The target is a phosphoribosyltransferase from Atribacterota, and the sequence shown may be only one domain of it. Enzymes of this family transfer phosphoribosyl groups.

The site combined two surfaces. One was a helical stretch running from Arg21 to Trp32, rich in greasy residues such as Val24, Leu25, Pro27 and Leu28. The other was a polar loop from Arg120 to Glu129, which included Asp123, Tyr124 and Ser125.

The binder was a nanobody, numbered sequentially along the chain shown. In the starting model, its framework residues Tyr37, Trp47 and Trp102 met the helix with Trp95 of CDR3, while the rest of CDR3 and CDR1 reached mainly for the loop.

Every structure here was modelled, and the effect of each sequence change was inferred from a prediction model's view of the interface, not measured. Each variant was compared with the template, the best design so far, and replaced it only if predicted to be better.

Target sequence: MGGSQEGTLVERISWDDFAARVQVLLPLLQGWNPDCIVAVNAEGLLLGGLVNRILQKEVRTMGVREEPWEILWEGIGNLQGKRVAMVSGRFLRESTQEKIEAFLKDRGALSVLKMVILGRKGDYSCFPEKTEKTLFPWEEHATR

Starting binder sequence: EVQLVESGGGLVQAGGSLRLSCVASGITDDDDLLAWYRQPPGNERDWVATISKGKTYYADSVKGRFTVSRDNAKNTLYLQMNSLEPEDTATYYCWDNYNNIWGQGTLVTVSS

Here is the predicted structure of the unmutated complex.
């Protein structure tokens, strides 16, 4: 049984912590009243599924890669006149989120509200104060 | 380090008004999402109102009676509470989303 490194503290987010933070933000999304959710990548689906348990809106999905920038797949279709809640994970940069927003607006979205899991990004962030060094409950790690 | 301090709570009769303040100390971004929550005695904390990038949102139970506003020059978030009802009795908290900081709360008691 190996110990962790002395003096190294890995910050961890439990499922309870994650759920609690999403719960604080859910009423804000409800008040904004999206017509649909656009979930970006696997972690966007994770967050989108969680918030949509309450919102019960249509969900559309897409996958992107940042480097090189590419939309890998999308099931977006026509968004004419819709208010869109775009949900994404921890790692998409602000500039990538803007590219996605532009794509959604080109598909007719009236407005886009961006909700992210991590960092000082988007319109709503679940953990704006945490860094990429934080371990999240769905991650594989040696010290679960 | 950002800290939030609420004030303005007290005892008020039903139908009355109160104005709550939340003063932020430290550096804040004018675009940060700031919100009011409340915790009624013996109950969980509930969302009340939000201001984000100049837009405001309200819980249905307070819509039309409460107004959230922000004075960026004073780093202060306000909650104007009118037509208070006994159901509004709670400890009111301000919250800064981007710093994940809560204030200590200010108690509002509405007597019938």
């Amino acid at each position: 049984m190996g110990g962790s490194q002395e003096g190294t503290l890995v910050e961890r987010i439990s499922w309870d912590d994650f759920a609690a933070r999403v719960q604080v933000l859910l009423p804000l999304l409800q008040g904004w009243n999206p017509d649909c959710i656009v979930a970006v990548n696997a972690e966007g689906l994770l967050l989108g599924g969680l918030v949509n348990r309450i919102l019960q809106k249509e969900v559309r999905t897409m996958g992107v890669r940042e480097e090189p920038w590419e939309i890998l797949w999308e099931g977006i279709g026509n968004l004419q006149g819709k208010r869109v809640a775009m949900v994404s994970g921890r790692f998409l940069r602000e500039s990538t989120q803007e590219k996605i927003e532009a794509f959604l607006k080109d598909r007719g979205a009236l407005s886009v509200l961006k909700m992210v899991i991590l960092g000082r990004k988007g319109d709503y962030s679940c953990f704006p104060e945490k860094t990429e060094k934080t371990l999240f409950p769905w991650e594989e790690h040696a010290t679960r | 380090e950002v800290q939030l301090v609420e004030s303005g709570g007290g005892l008020v009769q039903a139908g009355g008004s109160l104005r709550l303040s939340c003063v932020a100390s430290g550096i804040t971004d004018d675009d940060d999402l700031l919100a009011w929550y409340r915790q009624p005695p013996g109950n969980e904390r509930d969302w009340v109102a939000t201001i984000s990038k100049g837009k405001t949102y309200y819980a249905d139970s307070v819509k039309g009676r409460f107004t959230v506003s922000r004075d960026n020059a004073k780093n202060t978030l306000y909650l104007q509470m009118n037509s208070l009802e006994p159901e509004d009795t709670a400890t009111y908290y301000c919250w800064d989303n981007y710093n994940n900081i809560w204030g200590q709360g200010t108690l509002v008691t509405v007597s019938s």

### Asp29→Pro

With Asp29→Pro introduced in CDR1, the predicted verdict for binding was no change, and the template was kept. Asp29 had made only marginal contact with target Arg120; Pro29 rested against it more fully. Binder Lys53 also gained a hydrogen bond to the backbone of target Gly122. The likely reason for so little effect is that Asp29 had contributed little to begin with.

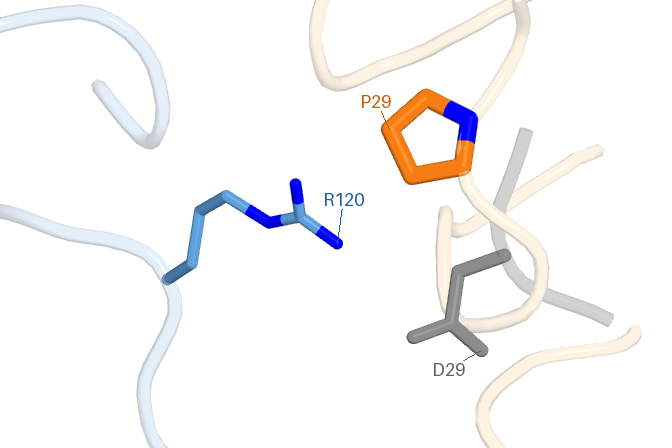
Close-up of Asp29→Pro, with the old side chain in gray, the new one in orange and target Arg120 in blue. The close-ups each come from a single predicted structure, whose polar contacts are dashed; the text goes by what most predictions agree on, which may be fewer bonds.

### Asn97→Phe

Assessed next, Asn97→Phe in CDR3 was predicted to underperform the template by a wide margin, so it was not carried forward. Asn97 had hydrogen-bonded to the backbone of target Ser125 and touched Pro128. With Phe97 the model could not settle on a reliable placement, so no new contacts could be read. Phenylalanine's side chain cannot hydrogen-bond as asparagine's does, which probably contributed.

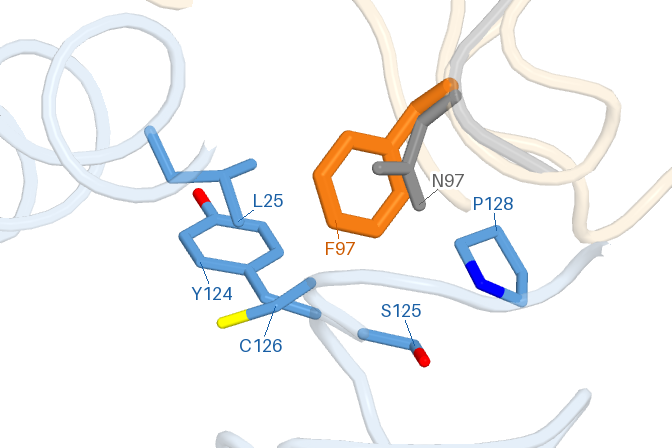
Close-up of Asn97→Phe laid onto the earlier design's pose, with target Leu25, Tyr124, Ser125, Cys126 and Pro128.

### Tyr98→Trp

Predicted binding with Tyr98→Trp in CDR3 improved, and this variant became the template. Both side chains lay against target Arg120 and Pro128, so the substitution kept the same partners. It did so even though binder Asp32 lost its salt bridge with Arg120. Tryptophan's larger aromatic surface may have suited this spot better.

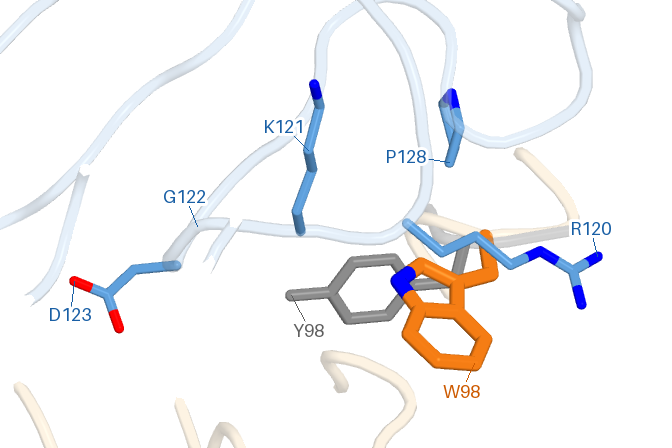
Close-up of Tyr98→Trp, with target Arg120, Lys121, Gly122, Asp123 and Pro128.

### Leu33→Lys

With Leu33→Lys introduced in CDR1, the predicted verdict was no change, and the template stood. Leu33 had touched target Tyr124; Lys33 kept that contact and added target Asp123. Elsewhere, binder Trp98 lost its contact with Pro128, and binder Lys53 came near target Lys114, which has the same charge. These drawbacks may have offset the gain beside Asp123.

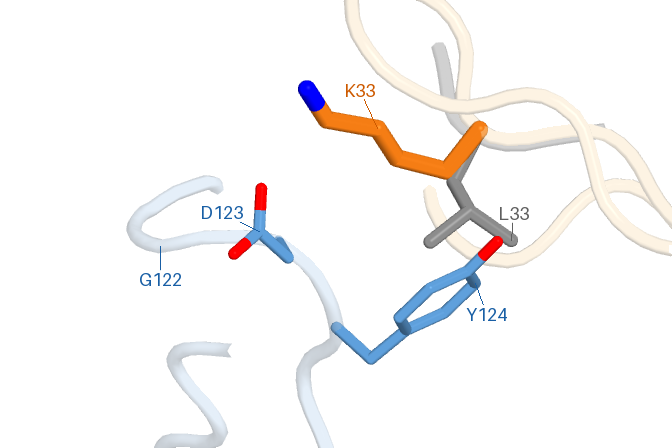
Close-up of Leu33→Lys, with target Gly122, Asp123 and Tyr124.

### Trp98→Glu

Assessed against the template, Trp98→Glu was predicted to underperform, and it was set aside. Glu98 exchanged the tryptophan's contact with target Arg120 for a salt bridge and still touched Pro128. Binder Asp29 and Asp32 formed salt bridges with Arg120 too, while Lys53 lost one with target Glu94. The added charge pairing apparently did not make up for the lost aromatic surface.

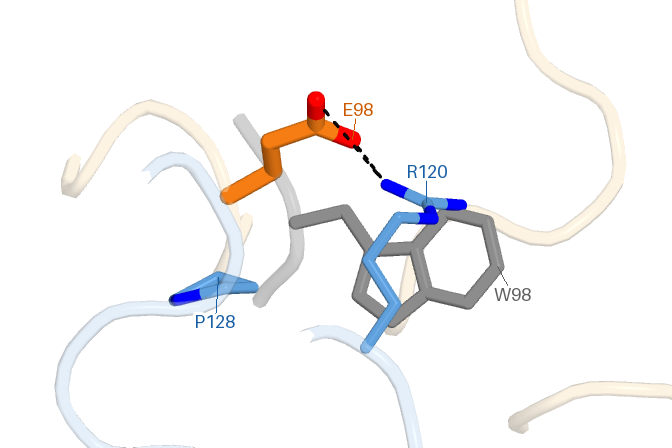
Close-up of Trp98→Glu, with target Arg120 and Pro128.

### Lys55→Glu

Predicted binding with Lys55→Glu in CDR2 improved, and this variant became the template. Lys55 had formed a salt bridge with target Asp123, whereas Glu55 had no lasting contact with the target. The binder's pose shifted: Lys53 now paired with Asp123, and Leu33 and Thr50 reached target Leu28. In exchange, Trp47 left target Trp32, and Thr50 gave up its contacts with Tyr124, including a hydrogen bond. The gain may reflect this rearrangement, but the contacts do not settle it.

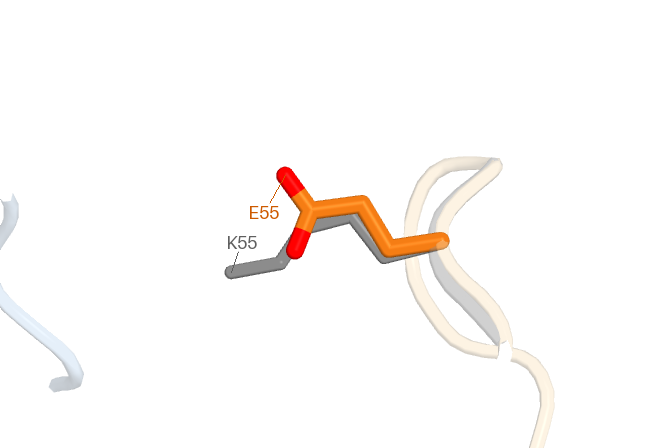
Close-up of Lys55→Glu, with the old binder laid onto the new pose and no target residue close enough to be drawn.

### Asn97→Ala

With Asn97→Ala introduced, the predicted verdict was a large impairment, and the template was unchanged. Asn97 had hydrogen-bonded to the backbone of target Ser125. Alanine's short, nonpolar side chain cannot do so, a probable factor in the result. The variant had no dependable modelled placement, so its own contacts remained unknown.

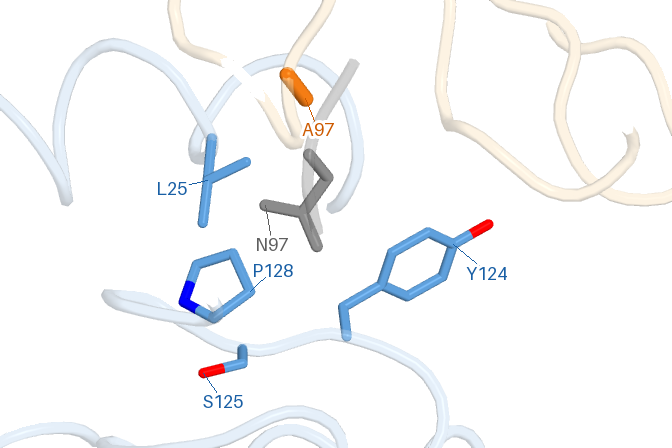
Close-up of Asn97→Ala, with target Leu25, Tyr124, Ser125 and Pro128.

### Trp98→Asp

Assessed in the new pose, Trp98→Asp was predicted to fall far short of the template, which was retained. Trp98 had covered target Arg120 and Pro128, and its backbone had hydrogen-bonded to Arg120. The modelled position of the Asp98 variant was too uncertain to interpret. As with glutamate here, a small acidic side chain offered none of tryptophan's aromatic surface, which may explain the loss.

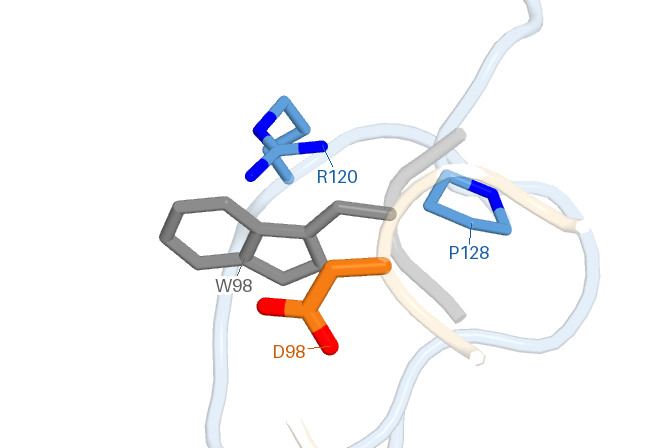
Close-up of Trp98→Asp, with target Arg120 and Pro128.

### Lys53→Tyr

Predicted binding with Lys53→Tyr in CDR2 worsened greatly, and the substitution was dropped. Lys53 had formed a salt bridge with target Asp123. Tyr53 only grazed Asp123 and neighboring Gly122. Tyrosine carries no positive charge to pair with the aspartate, and that was probably part of the cost.

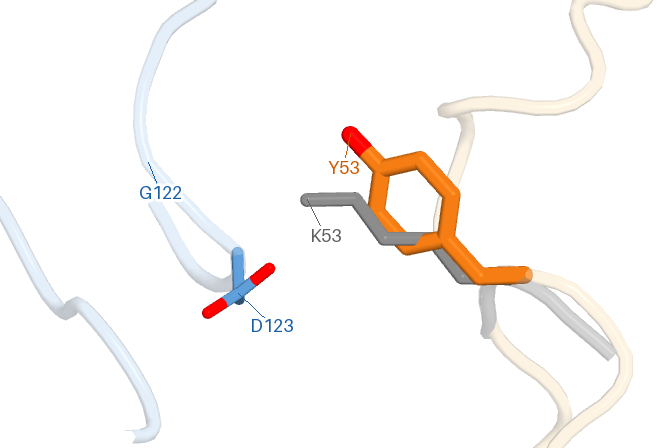
Close-up of Lys53→Tyr, with target Gly122 and Asp123.

### Asn99→Asp

With Asn99→Asp introduced in CDR3, the predicted verdict was impairment, and the template remained in place. Asn99 had hydrogen-bonded to target Arg120, and Asp99 formed a salt bridge with the same residue. On charge alone, that might have been expected to help. Binder Thr50 lost its contact with target Leu28, but the contacts do not clearly explain the decline.

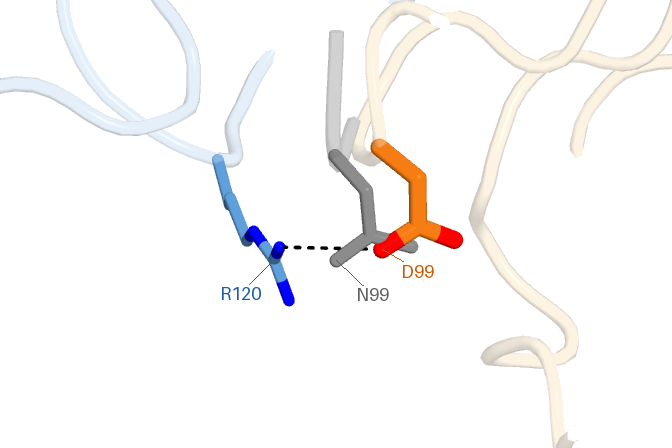
Close-up of Asn99→Asp, with target Arg120.

### Asn97→Asp

Assessed at a position already probed twice, Asn97→Asp was predicted to do much worse than the template and was not kept. Asn97's hydrogen bond to the backbone of target Ser125 was again at stake, and the model gave no trustworthy placement for the variant. Aspartate is close to asparagine in size but negatively charged, so the charge may have been unwelcome here.

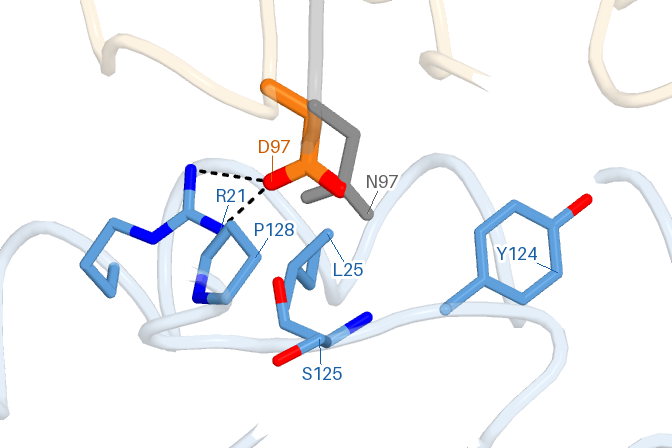
Close-up of Asn97→Asp, with target Arg21, Leu25, Tyr124, Ser125 and Pro128.

### Gly54→Leu

Predicted binding with Gly54→Leu in CDR2 improved, and this variant became the template. Gly54 had made no lasting contact; Leu54 lay against target Trp32, Leu113 and Asp123. Neighboring Glu55 now hydrogen-bonded to Trp32 and formed a salt bridge with target Arg83. Lys53 exchanged its salt bridge with Asp123 for looser contact, and Thr50 left Leu28. A greasy side chain beside Trp32 and Leu113 is a plausible source of the gain.

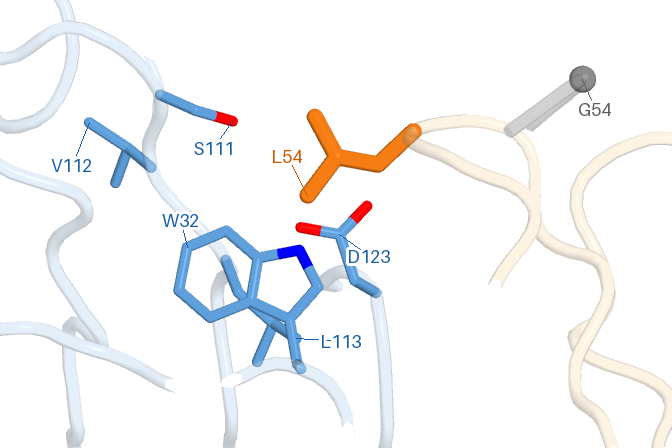
Close-up of Gly54→Leu, with the old binder laid onto the new pose and target Trp32, Ser111, Val112, Leu113 and Asp123.

### Leu33→His

With Leu33→His introduced, the predicted verdict was improvement, and this variant became the template. Leu33 had touched target Leu28 and Tyr124; His33 instead hydrogen-bonded to the backbone of target Asp123. Thr50 regained Leu28, and Tyr37 moved from Leu28 to Val24. Lys53 lost its contacts with Gly122 and Asp123. A polar side chain probably suited the loop better than leucine did.

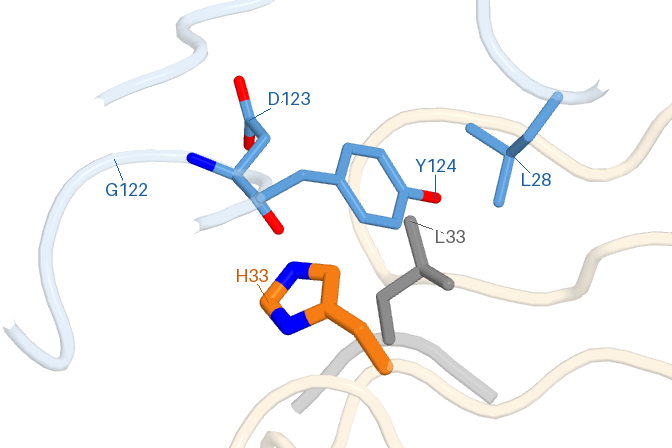
Close-up of Leu33→His, with target Leu28, Gly122, Asp123 and Tyr124.

### Asn97→Asp, on the current template

Assessed again in this changed setting, Asn97→Asp was still predicted to trail the template badly, and the template was kept. Asn97 now touched target Tyr124 as well as hydrogen-bonding to the backbone of Ser125. The variant's placement was once more unreliable. An unfavorable negative charge remained a reasonable explanation.

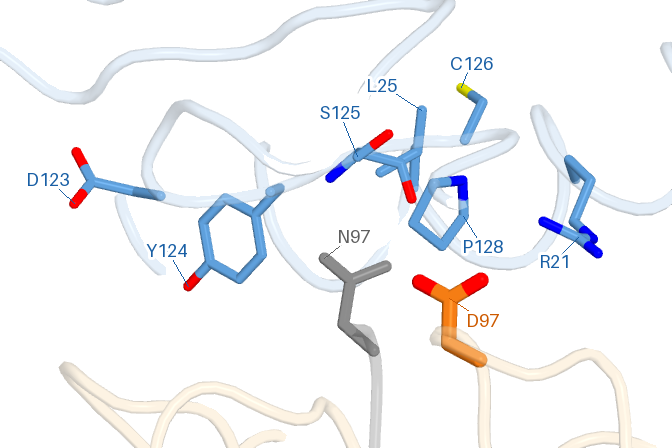
Close-up of Asn97→Asp on the current template, with target Arg21, Leu25, Asp123, Tyr124, Ser125, Cys126 and Pro128.

### Tyr57→Phe

Predicted binding with Tyr57→Phe in CDR2 held level, and the template did not change. Tyr57 had hydrogen-bonded to the backbone of target Leu28 while lying against Leu28, Gly31 and Trp32. Phe57 lost the hydrogen bond but kept all three neighbors. The shared aromatic ring probably did most of the work here.

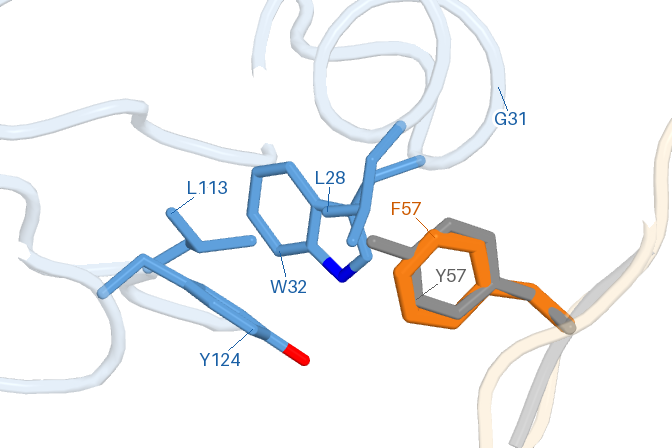
Close-up of Tyr57→Phe, with target Leu28, Gly31, Trp32, Leu113 and Tyr124.

### Asn100→Gln

With Asn100→Gln introduced in CDR3, the predicted verdict was no change, and the template stood. Asn100 had rested against target Arg21. Gln100 kept that contact, added a hydrogen bond to Arg21 and reached Pro128, while Thr50 lost Leu28. The two side chains share the same amide chemistry, which fits the similar result.

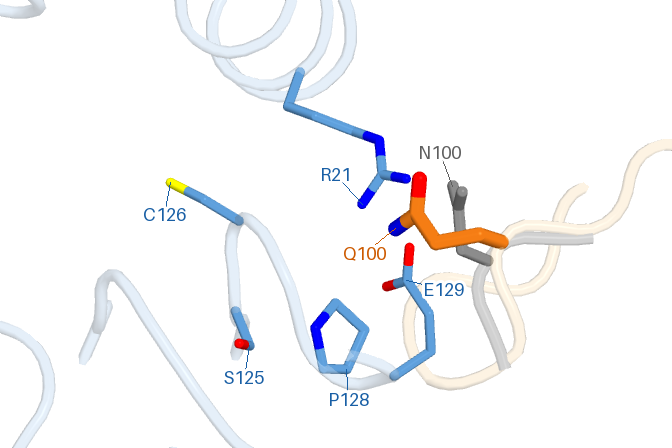
Close-up of Asn100→Gln, with target Arg21, Ser125, Cys126, Pro128 and Glu129.

### Asn97→Leu

Assessed last, Asn97→Leu was predicted to underperform the template by a wide margin and was not adopted. Leu97 still touched target Tyr124 and added Leu25, but the hydrogen bond to the backbone of Ser125 was gone. Binder Asn100 also lost Arg21, and Thr50 lost Leu28, while Tyr57 gained a hydrogen bond to Tyr124. Greasy contact evidently did not replace the polar one.

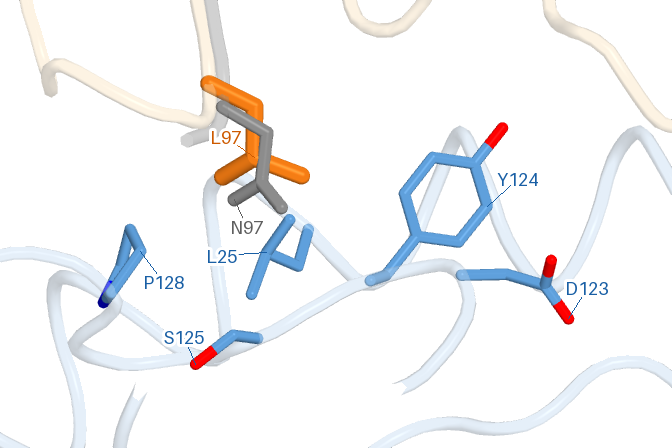
Close-up of Asn97→Leu, with target Leu25, Asp123, Tyr124, Ser125 and Pro128.

### The resulting design

The best design overall was the Leu33→His variant, which also carried Tyr98→Trp, Lys55→Glu and Gly54→Leu. It was predicted to bind far better than the starting design, with a confidently modelled interface.

Final binder sequence: EVQLVESGGGLVQAGGSLRLSCVASGITDDDDHLAWYRQPPGNERDWVATISKLETYYADSVKGRFTVSRDNAKNTLYLQMNSLEPEDTATYYCWDNWNNIWGQGTLVTVSS

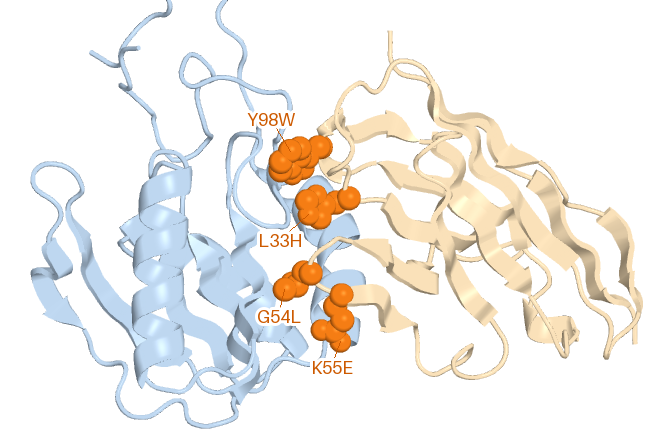
The whole final complex, with the target in pale blue, the binder in pale orange and the side chains that differ from the start as orange spheres.

### What this target wanted from a binder

The predictions most firmly favored asparagine at position 97, facing target Ser125 and Tyr124. Phenylalanine, alanine, leucine and aspartate all did far worse there, so both greasy and acidic replacements were best avoided. Position 98 favored a large aromatic side chain against Arg120, with tryptophan ahead of tyrosine and both acids behind. At position 99, asparagine was preferred to aspartate. Together, these results argued against adding acids in this part of CDR3, even with Arg120 nearby.

In CDR2, leucine at position 54 suited the greasy surface of Trp32 and Leu113. Glutamate at 55 came to pair with Arg83, though only after Leu54 was present, so its own share was unclear. Lysine at 53 was favored over tyrosine when it paired with Asp123, but that pairing was absent from the final model, leaving its later importance uncertain. In CDR1, histidine at 33 suited the loop near Asp123, while lysine had merely matched leucine on an earlier template.

Positions 29, 57 and 100 tolerated the single change tried at each; at 57, the aromatic ring seemed worth keeping. Tyr37, Trp47, Trp95 and Trp102 covered the helix around Val24 to Leu28 but were never varied, so keeping them was a sensible precaution, not a tested lesson.